Designing an antibody Fv against Bacillus subtilis YxiG

The site on YxiG, an uncharacterized protein from Bacillus subtilis, poses a problem of mixed chemistry. Charged side chains and exposed backbone lie beside aromatic and aliphatic patches, so a binder must cover nonpolar surface while replacing the hydrogen bonds that polar groups lose when water is displaced. All structures and binding effects described here were computed, and none was tested by experiment.

Target sequence: MTMYQTINEWVDYIDKGCSVLHLDFNVFKKELSLDIKVFEDEGEYTHKISFQNVASAYYSADVGDMRLEKIDPEEYNWQVFEMSYHPEGIGNLSNSIIPEYQSNANFLIDMNRMLIAIEAETVRFDDQSFYAYQLNTK

Starting Fv: VH: QVQLVQSGAEVKKPGASVKVSCKASGYNFLFLWINWVRQAPGQGLEWMGDINMGSGKTQYDKKFQGRVTMTRDTSISTAYMELSRLRSDDTAVYYCARSKIYYDYDRRLGVWGQGTTVTVSS VL: DIQMTQSPSFLSASVGDRVTITCRASQGISNNVAWYQQKPEKAPKRLIYAASLRQSGVPSRFSGSGSGTEFTLTISSLQPEDFATYYCQQYYSIPATFGQGTKLEIK

Backbone model:
Amino acid sequence: MTMYQTINEWVDYIDKGCSVLHLDFNVFKKELSLDIKVFEDEGEYTHKISFQNVASAYYSADVGDMRLEKIDPEEYNWQVFEMSYHPEGIGNLSNSIIPEYQSNANFLIDMNRMLIAIEAETVRFDDQSFYAYQLNTK
Amino acid sequence: QVQLVQSGAEVKKPGASVKVSCKASGYNFLFLWINWVRQAPGQGLEWMGDINMGSGKTQYDKKFQGRVTMTRDTSISTAYMELSRLRSDDTAVYYCARSKIYYDYDRRLGVWGQGTTVTVSS
Amino acid sequence: DIQMTQSPSFLSASVGDRVTITCRASQGISNNVAWYQQKPEKAPKRLIYAASLRQSGVPSRFSGSGSGTEFTLTISSLQPEDFATYYCQQYYSIPATFGQGTKLEIK
Repeated sequence: MTMYQTINEWVDYIDKGCSVLHLDFNVFKKELSLDIKVFEDEGEYTHKISFQNVASAYYSADVGDMRLEKIDPEEYNWQVFEMSYHPEGIGNLSNSIIPEYQSNANFLIDMNRMLIAIEAETVRFDDQSFYAYQLNTK
Repeated sequence: QVQLVQSGAEVKKPGASVKVSCKASGYNFLFLWINWVRQAPGQGLEWMGDINMGSGKTQYDKKFQGRVTMTRDTSISTAYMELSRLRSDDTAVYYCARSKIYYDYDRRLGVWGQGTTVTVSS
Repeated sequence: DIQMTQSPSFLSASVGDRVTITCRASQGISNNVAWYQQKPEKAPKRLIYAASLRQSGVPSRFSGSGSGTEFTLTISSLQPEDFATYYCQQYYSIPATFGQGTKLEIK
């Protein structure tokens, strides 16, 4: 069982690369969760990431001209490409159409052909919960 | 935790070859492109090419095609860049840097090696 | 190949100043731009990707914007540790290409 002390240590561990086995967003519970598999030298490990009390979420498929192209899910081993934690918020997003989109998201997940930005109060990694919301009203 | 450690500085004469190594530690090395980027003294960054660590597939910038060879040894998690027929203007710091393999075009360079200085002088 | 034209090449500013560095692509590249900071004798460090997304651990005073062909990196309140050379990089197509760099000097 992996035991890290901070959100940043967990995020750094996940950011090294992992497969996404399942992603679920329960709008009524305000909970977004991922089941992931991390590959290490000694083996592979499964973890669950739960973003709790989600205040906002942003999904953008792919980049450029491929945003509306259909995806064959069997052509990909779905993986986290980048993950990051931003206690002060990410501030700005852009895509091929919108040069600036303001966001209070405190987590980013860049996956194969998609970007997910999440504003959550709490994140849980397996059985460890962390308070993640540090934005101050300006 | 994830590190790219490069071989030491090299001094070469024109016409020789140099082979720089880049050892990765940490996660599964096979899911990475190892990119090679060089920087001449006082100059900017120049992408040279990359290698898929799993398949061994390579891509080279046209400027280096025919002079550069990129290889890897998966048993020791090491990538290599060899540049032949060296000229004085090949004097530079040579960096390795990783990108992930799920984007055939996407070369976001997240983790960088410390750099290897190659000096070519007569 | 996609050329990235960066300006200015050299910039001198005081602590607390707002600094803007621009980068222009020779063709549309959507948001496929990264920004790097390089301090003397060190490897580059990625600050921004996807034109506007900060890497973990990057201070919020660094921000990026733009899409298509025009991109900016802004430092909203310059700190002494921000003395460095900054590079933009497109990752829309192979070969990856960089701007020529902006050397930022702190007064």

Residues are numbered sequentially along each chain, without an antibody numbering scheme. In the starting model, heavy-chain Lys100, Tyr103 and Arg108 gathered around target Phe81, while light-chain Leu53 lay against target Leu93, Leu108 and Leu115. Each candidate was compared with its parent, the best design up to that point.

1. Heavy-chain Leu32Phe in CDR-H1 and Tyr102Gly in CDR-H3 were together predicted to improve binding, and both were carried forward. Neither old residue had held a steady contact. The new phenylalanine grazed target Lys16 and Gly17, and the glycine grazed target Phe81 and Asn112. Hydrogen bonds were redistributed elsewhere, with heavy-chain Gly26, Tyr27 and Arg98 gaining bonds to target Lys16, Asp41 and Asp15, respectively. This comparison could not divide the credit between the edits.

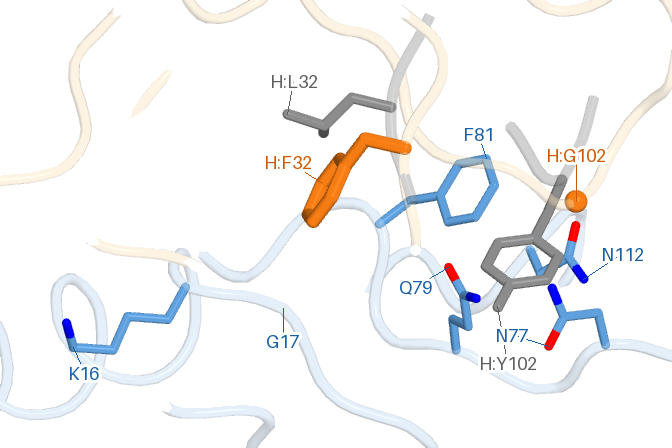
Heavy-chain Leu32Phe and Tyr102Gly, with old side chains gray and new ones orange, near target Lys16, Gly17, Phe81 and Asn112 in blue. These views use one predicted model apiece and draw its polar contacts as dashes; some don't hold up in repeat predictions, and the text doesn't count them.

2. Light-chain Ser56Tyr in CDR-L2 was predicted to impair binding and was dropped. Serine had rested against target Ser84, whereas tyrosine reached target Asn8 and Asp12, bonding to the backbone of the former. Meanwhile, heavy-chain Val2, Gly26 and Tyr27 lost contacts with target Lys16. Accommodating the large ring may have cost more elsewhere than it gained locally.

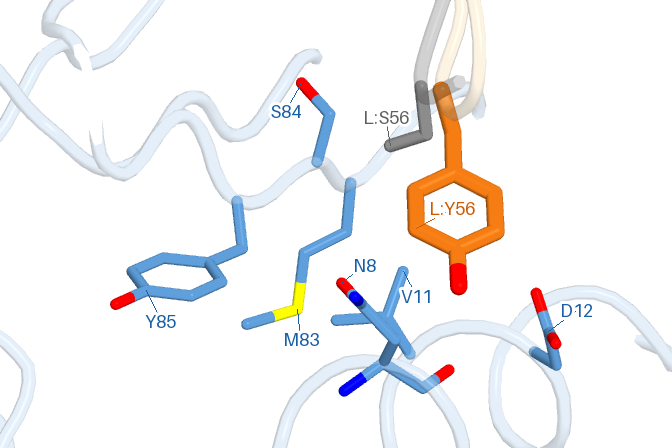
Light-chain Ser56Tyr with target Asn8, Asp12 and Ser84.

3. Heavy-chain Lys100Leu in CDR-H3 made the candidate far less likely to bind, by the model, and the parent stood. Lysine had lain against target Phe81 while donating hydrogen bonds to the backbone of target Val80 and Phe81. The edited Fv could not be placed reliably. Leucine offers a hydrocarbon surface but no side-chain donor, so the missing amino group was a plausible cause.

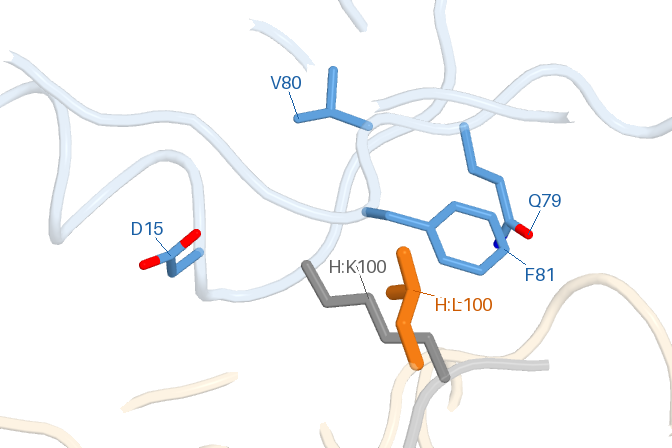
Heavy-chain Lys100Leu with target Asp15, Gln79, Val80 and Phe81.

4. Heavy-chain Gly102Leu, combined with light-chain framework edit Tyr49Lys, was predicted to destabilize the complex severely, and neither was kept. The glycine had lightly touched target Phe81 and Asn112, and the tyrosine had lain against target Glu82 and Asp110. No dependable binding geometry emerged. Crowding in the loop, loss of the ring, or both could have been responsible.

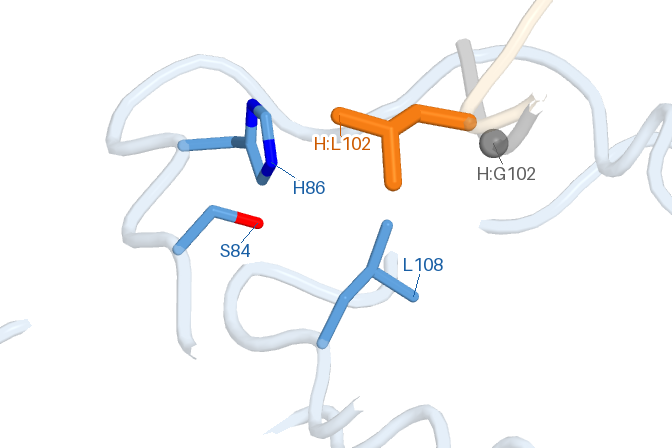
Heavy-chain Gly102Leu, with the old binder laid onto the new pose, and target Ser84, His86 and Leu108.

5. With heavy-chain Trp33Tyr in CDR-H1, the candidate was predicted to bind better and became the parent. Neither ring made a steady target contact, and the backbone hydrogen bond from heavy-chain Tyr27 to target Asp41 disappeared. The contacts did not explain the gain.

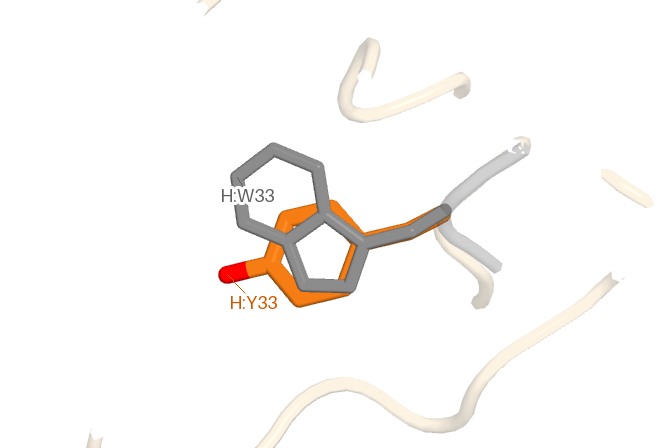
Heavy-chain Trp33Tyr, with no target residue close enough to be drawn.

6. Heavy-chain Tyr103Val in CDR-H3 was predicted, with some doubt, to impair binding and was set aside. Tyrosine had contacted target Ile71, Tyr76 and Arg113, and its backbone had bonded to target Asn112. Valine retained only the contact with target Tyr76. A short, branched side chain may have been unable to span this patch.

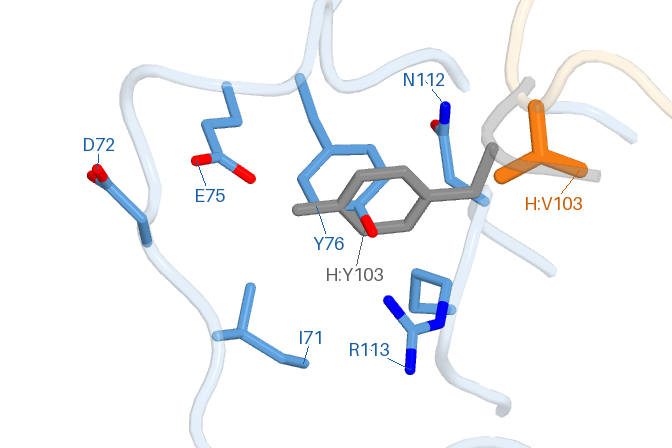
Heavy-chain Tyr103Val with target Ile71, Tyr76, Asn112 and Arg113.

7. Heavy-chain Ile101Gly in CDR-H3 gave a candidate predicted to bind worse, so isoleucine stayed. Its backbone hydrogen bond to target Asn77 gave way to glancing contacts with target Phe81 and Asn112. The Fv shifted, and heavy-chain Asn28 left target Phe39 to bond with the backbone of target Lys16 and Gly17. Glycine's flexibility may have loosened a loop that helped orient the binder.

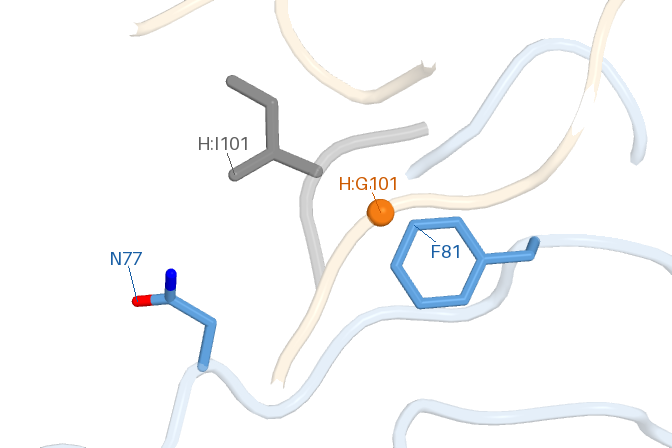
Heavy-chain Ile101Gly with target Asn77 and Phe81.

8. Heavy-chain Tyr103Lys left predicted binding about the same and was not adopted. Like tyrosine, lysine lay against target Tyr76 and made a backbone bond to target Asn112. It also formed a salt bridge with target Asp62, but gave up the packing against target Ile71 and Arg113. Taken with the valine result, this suggested that reach mattered more here than aromaticity.

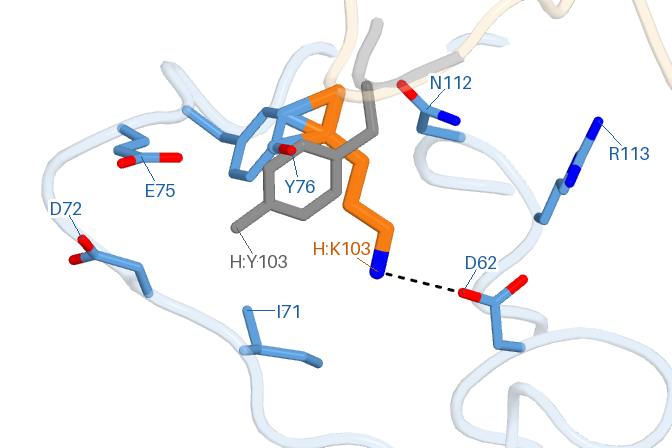
Heavy-chain Tyr103Lys with target Asp62, Tyr76 and Asn112.

9. Heavy-chain Gly102Tyr and Gly110Ser, both in CDR-H3, were predicted to impair binding greatly and were discarded. The first glycine had grazed target Phe81 and Asn112, the second had lacked a steady contact, and the new complex was too uncertain to interpret. Either added side chain might have disturbed the loop. The starting design had docked with heavy-chain Tyr102, however, so that residue was not always prohibitive.

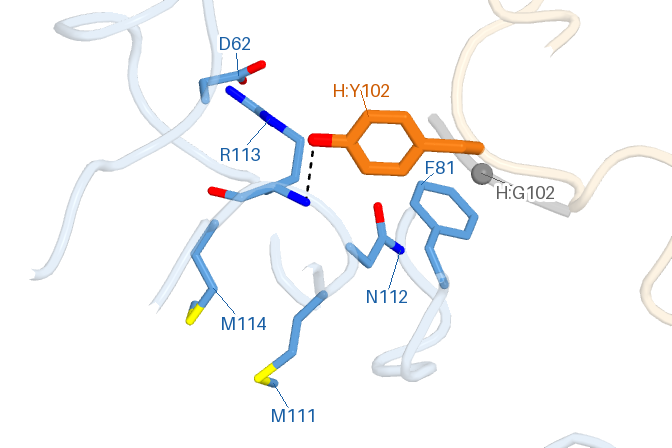
Heavy-chain Gly102Tyr with target Phe81, Asn112 and Arg113.

10. Pairing heavy-chain Ile101Gly with light-chain Arg54Leu in CDR-L2 left predicted binding essentially unchanged, and the parent was retained. The bond to target Asn77 was again lost, and the Fv again shifted. Arginine had skimmed target Ser84, His86, Gly89 and Ile90, while leucine brushed only the histidine. Since the glycine edit alone had been unfavorable, leucine may have compensated, although its sparse contacts did not show how.

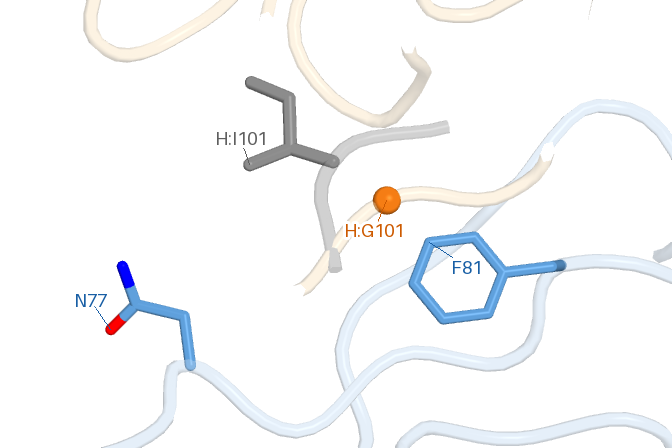
Heavy-chain Ile101Gly in the paired candidate, with target Asn77 and Phe81.

11. Heavy-chain Phe32Tyr was predicted to destabilize the complex and was rejected. Phenylalanine had rested on target Gly17, whereas tyrosine donated a hydrogen bond to the backbone of target Asp15. Heavy-chain Arg98 lost its own bond to that backbone, and heavy-chain Val2 and Gly26 lost contacts with target Lys16. The added hydroxyl seemed to displace an existing partner.

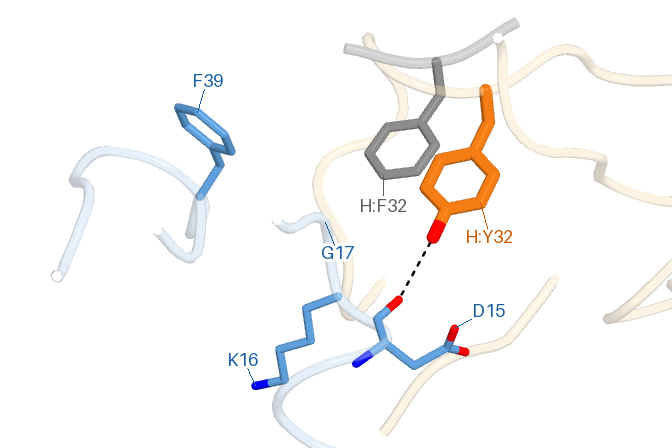
Heavy-chain Phe32Tyr with target Asp15, Lys16 and Gly17.

12. The reversion heavy-chain Phe32Leu was about as likely to bind as the parent, by the model, and phenylalanine remained. Leucine gave up the packing against target Gly17, while heavy-chain Gln1 and Tyr27 gained hydrogen bonds to target Lys16 and Gly17, respectively. The ring thus appeared dispensable, pointing to heavy-chain Tyr102Gly as the likelier source of the first candidate's gain, although the neighboring heavy-chain residue 33 had since changed.

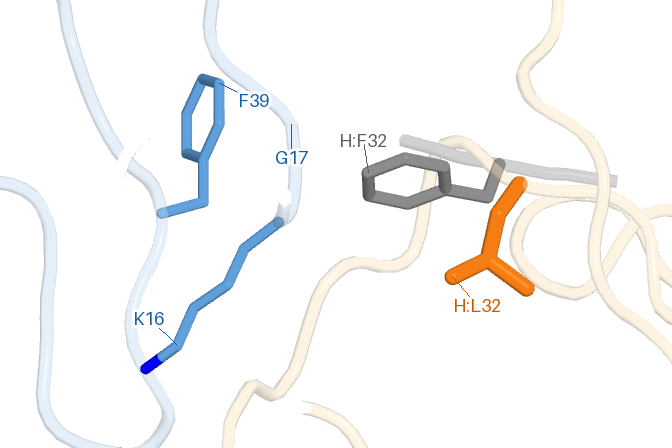
Heavy-chain Phe32Leu with target Lys16, Gly17 and Phe39.

13. Light-chain Gln55His in CDR-L2 was predicted to stabilize the complex and was carried forward. Histidine preserved glutamine's hydrogen bond to target Glu82 and also laid its ring against that residue. Light-chain Ser56 gained a backbone bond to the same glutamate, and light-chain Arg46 gained a salt bridge with target Asp15. The more rigid polar side chain may have organized its neighbors around these acids.

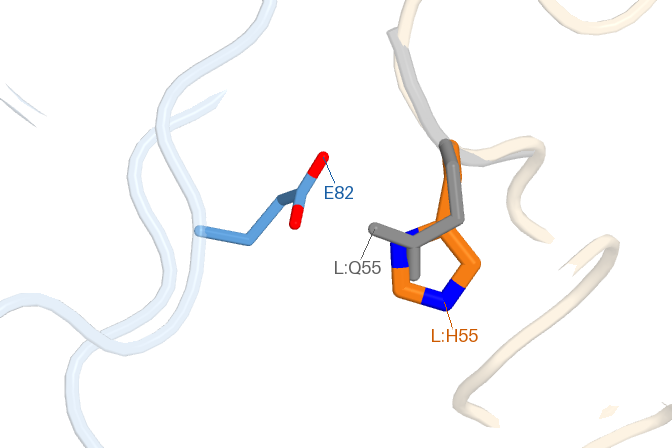
Light-chain Gln55His with target Glu82.

14. Heavy-chain Asp104Thr in CDR-H3 had little effect on predicted binding and was not kept. Aspartate had made a hydrogen bond with target Asn112 and a salt bridge with target Arg113, while threonine found no steady partner. A new backbone bond from heavy-chain Gly102 to target Asn112 may have offset the loss, and exposed salt bridges often contribute little because water competes for both charges.

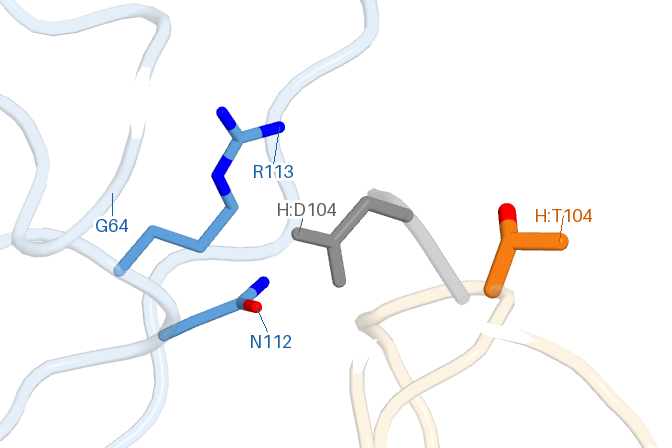
Heavy-chain Asp104Thr with target Gly64, Asn112 and Arg113.

15. Light-chain Ser30Thr in CDR-L1 was predicted to bind about as well as the parent, which was retained. Threonine kept serine's contact with target Ser96 and also reached target Gly64 and Asp65. Losses elsewhere, including the bond from light-chain Ala50 to target Ser94, may have canceled any benefit.

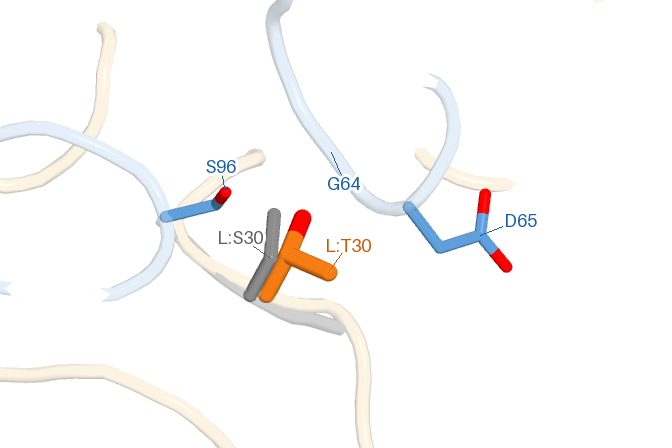
Light-chain Ser30Thr with target Gly64, Asp65 and Ser96.

The best design overall was candidate 13, carrying heavy-chain Leu32Phe, Trp33Tyr and Tyr102Gly with light-chain Gln55His. It was predicted to bind far better than the starting Fv, and its interface was modeled with moderate confidence.

Final Fv: VH: QVQLVQSGAEVKKPGASVKVSCKASGYNFLFFYINWVRQAPGQGLEWMGDINMGSGKTQYDKKFQGRVTMTRDTSISTAYMELSRLRSDDTAVYYCARSKIGYDYDRRLGVWGQGTTVTVSS VL: DIQMTQSPSFLSASVGDRVTITCRASQGISNNVAWYQQKPEKAPKRLIYAASLRHSGVPSRFSGSGSGTEFTLTISSLQPEDFATYYCQQYYSIPATFGQGTKLEIK

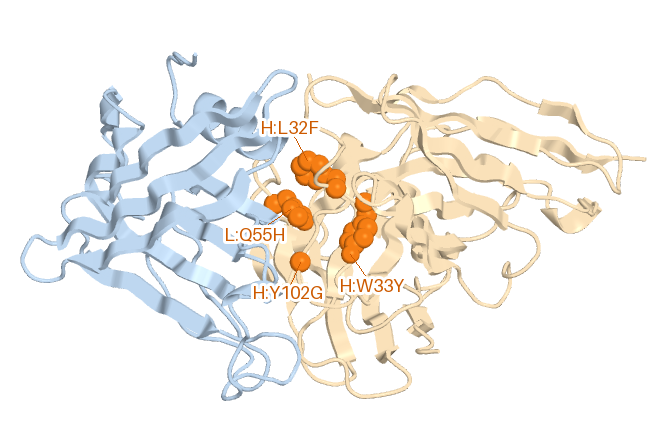
The whole final complex, with the target pale blue, the binder pale orange and the side chains that differ from the start as orange spheres.

The predictions favored a binder that met the target's acids and exposed backbone with hydrogen-bond donors that also provided packing. Heavy-chain Lys100 did so at target Asp15, Val80 and Phe81, and light-chain His55 at target Glu82. The modeled interface also rested on positions that were never varied: heavy-chain Arg98 and Arg108 and light-chain Arg46 formed salt bridges, and light-chain Leu53 covered the target's leucine patch.

Elsewhere in the heavy chain, the predictions favored phenylalanine or leucine at 32, tyrosine over tryptophan at 33, and probably glycine at 102 and a long side chain at 103. Heavy-chain 104 and light-chain 30 tolerated threonine. The predictions argued against leucine at heavy-chain 100, tyrosine at heavy-chain 32 or light-chain 56, and glycine at heavy-chain 101 on its own. Replacing light-chain Tyr49 or heavy-chain Gly102 or Gly110 also called for caution, although those changes were made only in pairs.